# Side-chain replacements in a minibinder against a Strongyloidea glucuronosyltransferase

Target, a glucuronosyltransferase from Strongyloidea (possibly a single domain): MFRCRVTLLVLSLHSIDAYKFLVYSPIFGYSHTNFMGVIADTLTEAGHDVTVLMPIMDNEEAHKTGVKLTKKIIKTPPHPRVEEWMEQKSAMLSQMWTMQPSVFSLMQAVQNMSTSFAAQCEALITNDVLMKQLADEKFDVGIAEAF

Starting binder, 80 residues: MSDEERRRRVFRVFANGRNYDYDDDDDDDDDYLFFPLPVVFPDGSVIEIGAEVPKNDLDAFLRVLLEILEEAVEENKKRS

Here is the predicted structure of the unmutated complex.
Amino acid sequence: MFRCRVTLLVLSLHSIDAYKFLVYSPIFGYSHTNFMGVIADTLTEAGHDVTVLMPIMDNEEAHKTGVKLTKKIIKTPPHPRVEEWMEQKSAMLSQMWTMQPSVFSLMQAVQNMSTSFAAQCEALITNDVLMKQLADEKFDVGIAEAF
Amino acid sequence: MSDEERRRRVFRVFANGRNYDYDDDDDDDDDYLFFPLPVVFPDGSVIEIGAEVPKNDLDAFLRVLLEILEEAVEENKKRS
């Protein structure tokens, strides 16, 4: 039985393999979306097959993908809890113009954001159609936000 | 920066966002940032990749990140 020495041939040619990347970039803040978008475009420019998964967590920012080269973008709608958070954020910003900010109100805002990220993650993993679509792509690697 | 330095992988924890490097005692004068980036593989393993890059040179960060990511994918595929 001949074992194919494919690995040795590839190493001897220092090949540039194209890999399938999944970049997770929820749309909730301009600087984050821009940062992840630059990473995705760097991978695309290097010749990789890049898909950006973008759960919408801020409807006003939904059009800002942060990518210029990468064409495979999957936007998903916000979970109802995320929609509720977006409404609360808008009301809170209006109050801040007429009220002094407090440590308590800031802590509550952070807690609400954390639960919204968890709800959006749950919405993604329970979406059987989307999960099958992603599984069928057979991605080699996924990149999530460090934020 | 030499090729060996560009291929070095460093796993560290940074303060996220716009804040300084986690190791910023008196090293901010060196203009380096460490960017932790979680990377997930199909077997469910997770690694946190980071590189020491100049604060004002995003292109250098992206070049190092690209090399680290490509090496990590190659290593993951080879281990099988």

The site comprised a largely hydrophobic helical face of the target (Phe35 to Ala46) and adjacent strands carrying Tyr19, Phe21 and Val141 to Glu145. The binder's first strand paired with the backbone of target Gly142 and Ala144, while its second helix ran from target Phe35 across to Tyr19 and Asp140.

All structures and effects described here were computed, and binding was never measured. Each variant was made from and compared with the template, the best design up to that point, which changed only where stated.

## V39S

Replacing Val39 of the binder strand with serine weakened the modelled interaction. Valine had only grazed target Val141 and Gly142, and serine was similarly marginal, so contacts explained little. The loss of valine's preference for strand geometry may have mattered.

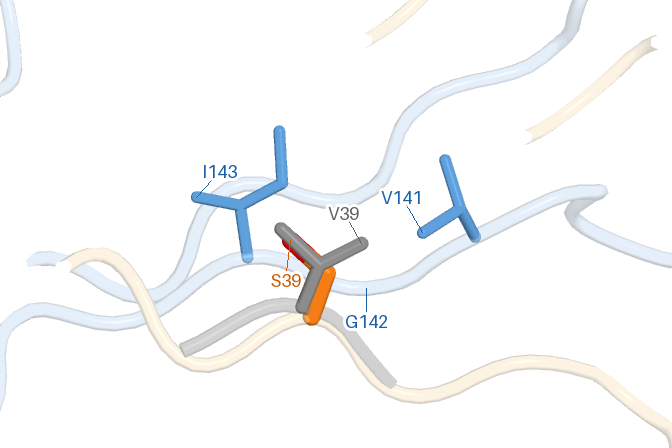
V39S beside target Val141, Gly142 and Ile143, with the old side chain gray, the new one orange and target residues blue. Here and below, any dashes link polar atoms that lie close in one sampled model; some don't hold up in repeat predictions, and the text doesn't count them.

## L62V

The predicted interaction was weaker with L62V, in the binder's second helix. Leucine had rested on target Val38, whereas valine also met Ile39 and Thr42. However, binder Leu65 lost target Ile39, and binder Leu66 moved from target Ala46 to Thr42 and Leu43, suggesting a less favorable seating of the helix.

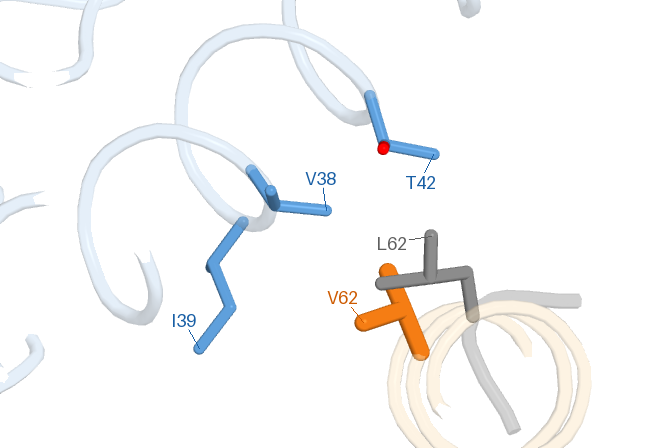
L62V with target Val38, Ile39 and Thr42.

## L66W

Tryptophan at binder position 66 made the modelled interaction far weaker. Leu66 had lain against Ala46 of the target helix, and the variant could not be placed reliably. The indole ring was probably too bulky to fit between the helices.

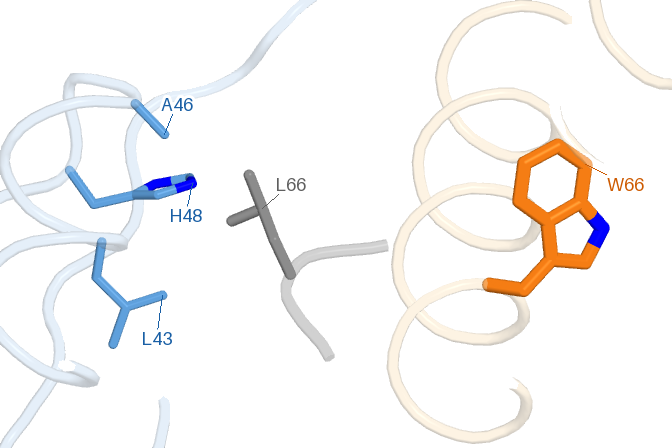
L66W laid onto the template's pose, with target Leu43, Ala46 and His48.

## P36T, L58Q, I68R and E74R

Together, P36T, L58Q, I68R and E74R strengthened the predicted interaction, and this variant became the template. The pose shifted, and binder Arg74 only brushed target Tyr19, to which Glu74 had hydrogen bonded. Binder position 58 stayed at the fringe of target Val38, while binder Thr36 and Arg68 made no lasting contact. The contacts did not explain the gain, and no single replacement could be credited.

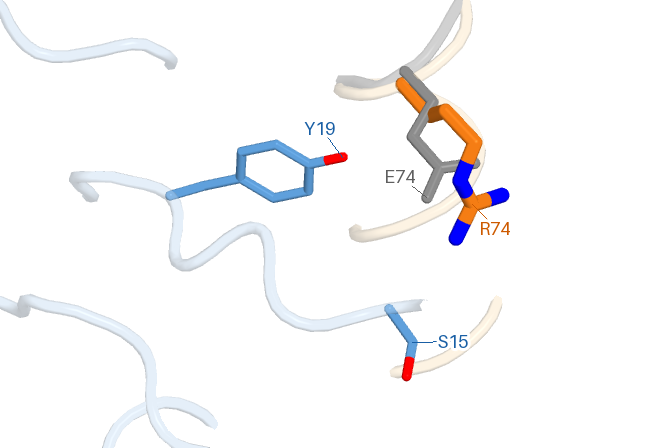
E74R with target Ser15 and Tyr19.

## L62T

The binder replacement L62T left the modelled interaction essentially unchanged. As the pose moved, leucine's contact with target Val38 gave way to one between threonine and target Thr42. A small polar side chain may have suited that partly polar neighbor well enough to offset the loss.

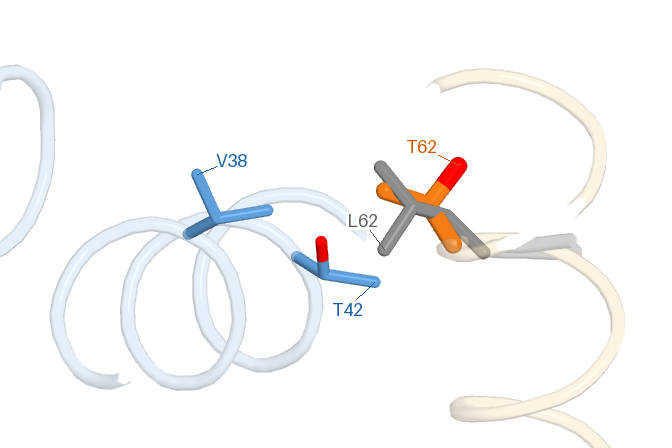
L62T with target Val38 and Thr42.

## F35P

A stronger predicted interaction followed F35P, in the loop before the binder strand, and the replacement was carried forward. Binder Phe35 had touched target Phe35 in the starting design but no longer did so consistently in the template. Proline restored that contact in a shifted pose, possibly because its compact ring stiffened the loop while presenting a nonpolar face.

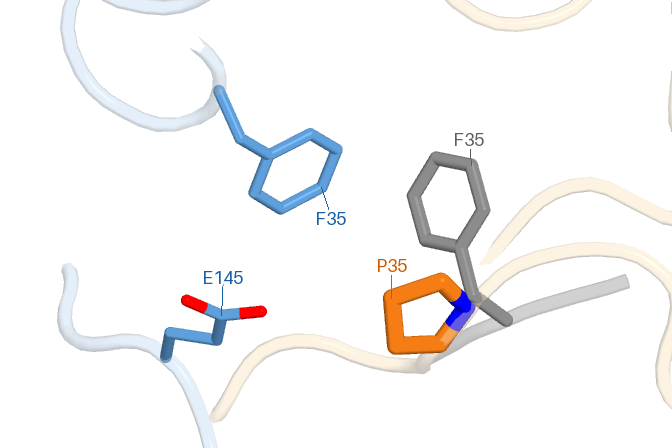
Binder F35P with target Phe35 and Glu145.

## F14H, V40A, Q58K and L66F

Combining F14H, V40A, Q58K and L66F greatly weakened the modelled interaction. Binder His14 and Lys58 had no stable target partner, and Ala40 kept the backbone hydrogen bond to target Gly142. Binder Phe66 retained target Thr42 but exchanged Ala46 for Ile39 and Leu43, while binder Leu65 lost target Ile39. Aromatic crowding would agree with L66W, although the other replacements could have contributed.

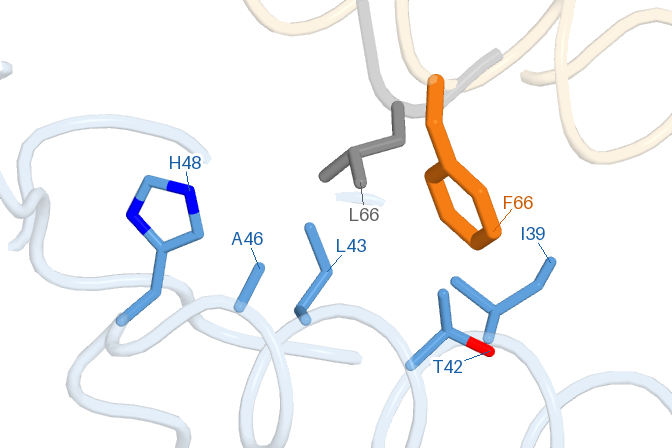
L66F with target Ile39, Thr42, Leu43, Ala46 and His48.

## R7I, L37N, V39I and F41L

The variant carrying R7I, L37N, V39I and F41L was predicted to interact far more weakly and had no dependable pose. In the template, binder Leu37 lay on target Ile143 and Glu145, and binder Phe41 on target Val141; binder Arg7 and Val39 made little or no contact. Placing polar asparagine against target Ile143 was a plausible cause, but it was not tested alone.

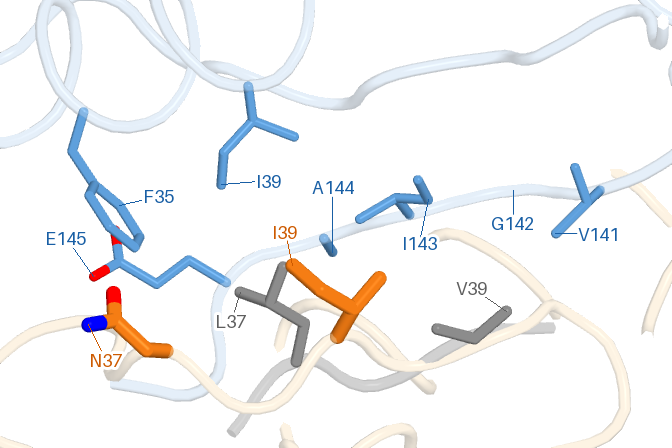
L37N and V39I laid onto the template's pose, with target Phe35, Ile39 and Val141 to Glu145.

## V73I

With V73I, late in the binder's second helix, the modelled interaction became weaker. Both side chains met target Tyr19, Phe21 and Val141, but the pose shifted and binder Leu66 lost target Thr42. The extra carbon may have displaced the helix from an already filled pocket.

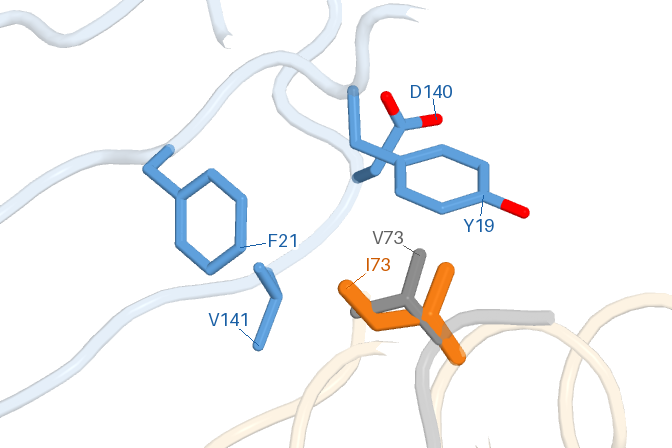
V73I with target Tyr19, Phe21, Asp140 and Val141.

## L37M, L62R, V73A and K77R

The set L37M, L62R, V73A and K77R weakened the predicted interaction. Binder Met37 kept target Ile143 and traded Glu145 for Ile39, while binder Ala73 no longer reached target Val141. Binder Arg62 brought a charge against nonpolar target Val38. Binder Arg77 preserved the salt bridge to target Asp140 and added a hydrogen bond to the backbone of target Ala18. Poorer hydrophobic fit may have outweighed that bond, though the effects could not be separated.

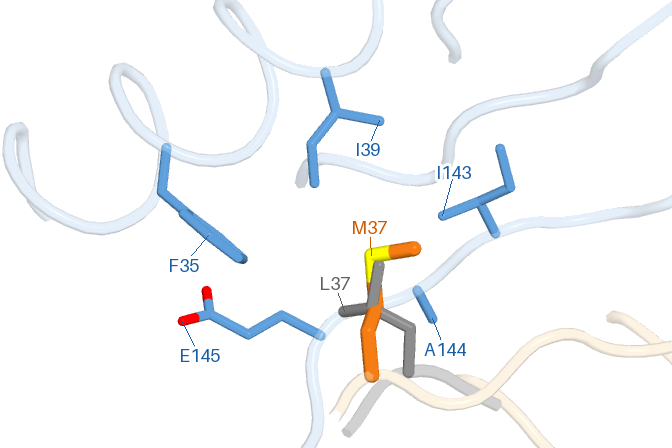
L37M with target Phe35, Ile39 and Ile143 to Glu145.

## F14D, G17S, P35I and F61T

A much weaker modelled interaction resulted from F14D, G17S, P35I and F61T. Binder positions 14 and 17 had little contact to lose, and binder Ile35 still met target Phe35. Binder Thr61, however, lost the contact that Phe61 had made with the same target ring. Removing this aromatic pairing was a likely contributor, as was loosening the loop, but neither was isolated.

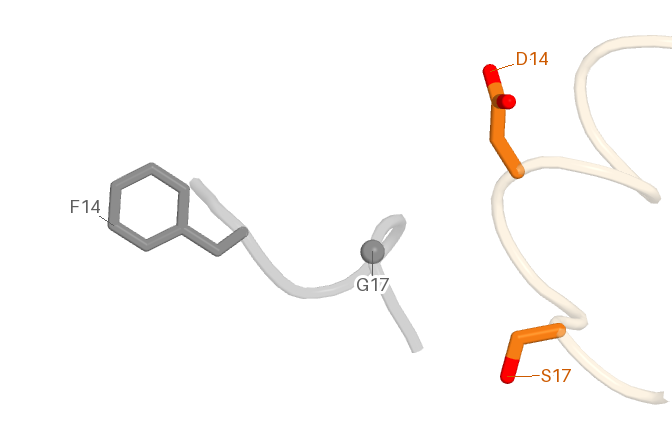
F14D and G17S, with the old binder laid onto the new pose and no target residue near enough to draw.

## P38L

Leucine in place of binder Pro38 strengthened the predicted interaction and was retained in the template. This strand position kept its backbone hydrogen bond to target Ala144, although its packing narrowed to target Ala146. Binder Thr36 gained a backbone hydrogen bond with Ala146, and binder Leu37 and Val39 reached target Met36 and Ile143, respectively. Binder Leu37 and Leu69 left target Ile143, and binder Lys77 stopped packing against target Asp140 but kept its salt bridge. Proline fits strands poorly, so its removal may have let the pairing extend.

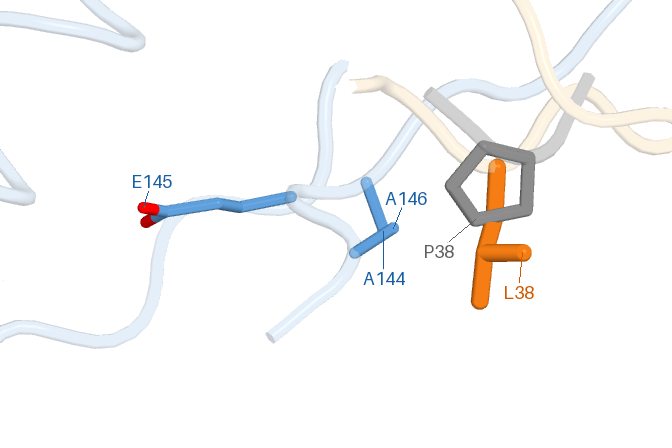
P38L with target Ala144, Glu145 and Ala146.

## V73I

Applied to the new template, V73I made the modelled interaction far weaker. Isoleucine again kept target Tyr19, Phe21 and Val141, but binder Leu66 lost target Ala46, and binder Glu70 no longer packed against target His48. Although binder Leu37 and Leu69 regained target Ile143, the repeated result suggested that extra bulk here disturbed the helix in preceding turns.

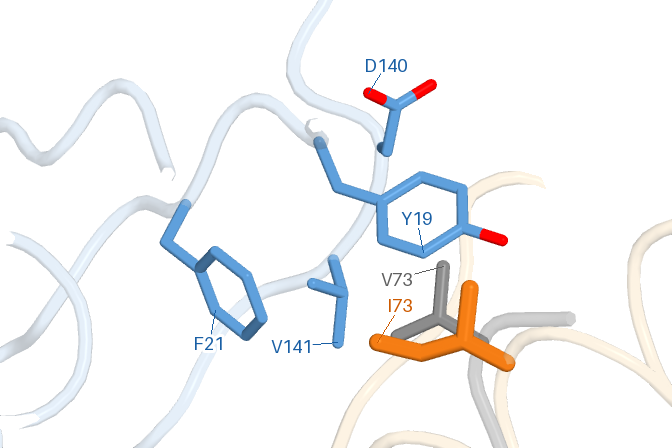
V73I beside target Tyr19, Phe21, Asp140 and Val141.

## L62A

Shortening binder Leu62 to alanine gave a weaker predicted interaction. Its contact moved from target Val38 to Thr42, and binder Leu66 and Leu69 settled on target Leu43. Threonine had made the same switch without cost in an earlier template, so losing Val38 seemed an incomplete explanation. Alanine may have offered too little in exchange.

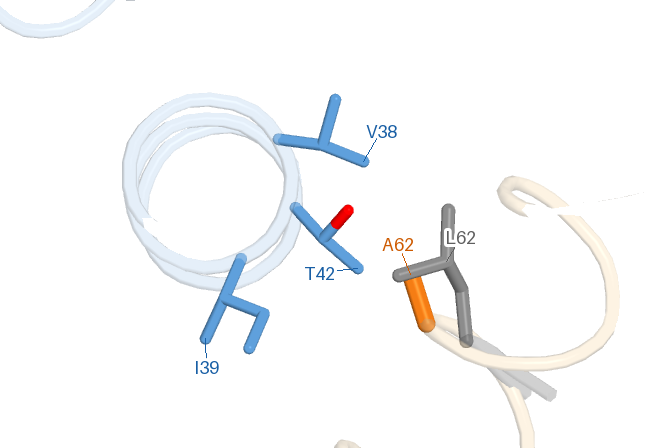
L62A with target Val38, Ile39 and Thr42.

## F14W

The modelled interaction stayed about level after F14W, in the binder's first helix. Tryptophan reached target Ser31 and Phe35, whereas phenylalanine had made no persistent contact. Added packing at this edge of the site apparently brought no net benefit.

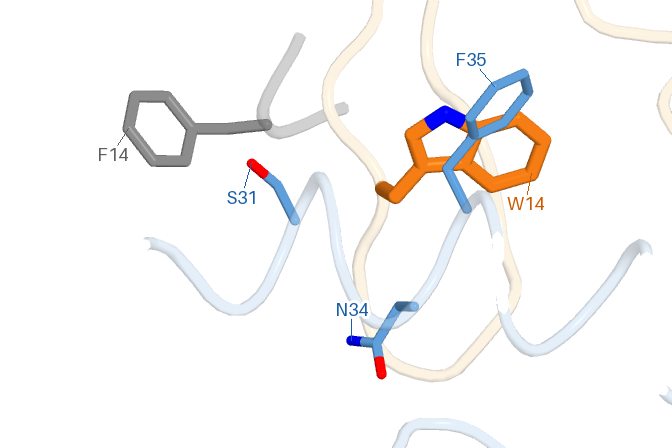
F14W with target Ser31, Asn34 and Phe35, the old binder laid onto the new pose.

## D21E

D21E, in a binder loop, had no appreciable effect on the predicted interaction. The pose shifted, but neither side chain engaged the target steadily, and the negative charge was conserved.

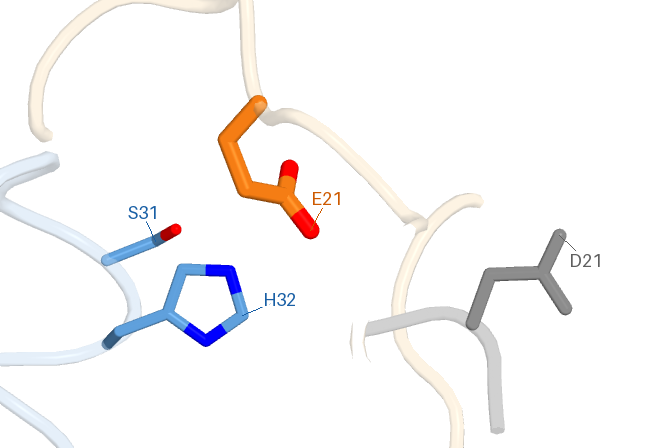
D21E with target Ser31 and His32, the old binder laid onto the new pose.

## L38A

Trimming binder Leu38 to alanine weakened the modelled interaction. The backbone hydrogen bond to target Ala144 survived, but packing against target Ala146 disappeared. The benefit of P38L therefore probably involved leucine's side chain as well as any relief of backbone strain.

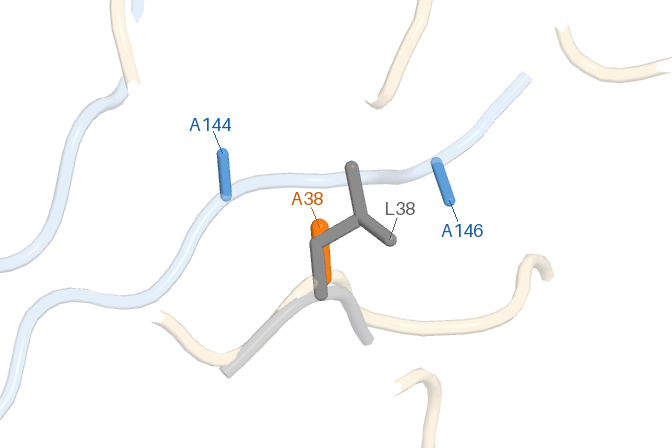
L38A with target Ala144 and Ala146.

## Final design and the target's preferences

The best design carried F35P, P36T, P38L, L58Q, I68R and E74R. Its predicted interaction was far stronger than that of the starting binder, and its interface was modelled with confidence.

Final sequence: MSDEERRRRVFRVFANGRNYDYDDDDDDDDDYLFPTLLVVFPDGSVIEIGAEVPKNDQDAFLRVLLERLEEAVRENKKRS

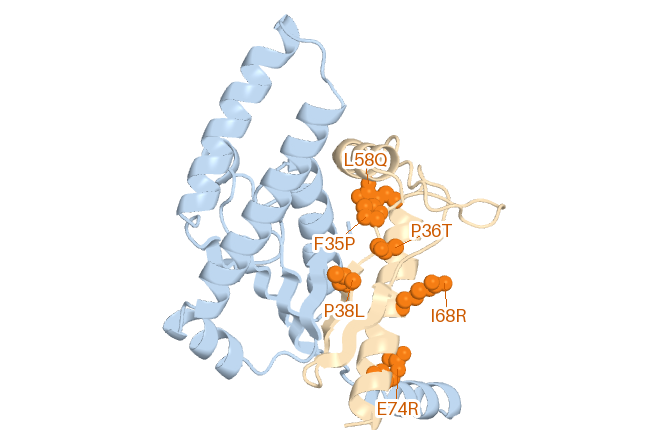
The final complex, with the target pale blue, the binder pale orange and side chains that differ from the start as orange spheres.

The predictions favored backbone pairing of binder positions 36, 38 and 40 with target Ala146, Ala144 and Gly142. On the binder, this went with proline in the loop at 35, leucine over proline or alanine at 38, and valine over serine at 39. Nonpolar binder Leu37 and Phe41 covered the target helix and Val141, respectively, though neither was varied alone.

Along the binder helix, the favored arrangement placed aromatic Phe61 on target Phe35, leucines 62, 65 and 66 along the target helix, and compact Val73 among target Tyr19, Phe21 and Val141. Binder Glu70 and Lys77 supplied polar partners for target His48 and Asp140. Binder position 62 tolerated threonine, but valine and alanine were disfavored. The predictions also argued against tryptophan at 66 and isoleucine at 73 and, less certainly, against phenylalanine at 66 or small polar residues at 37 and 61.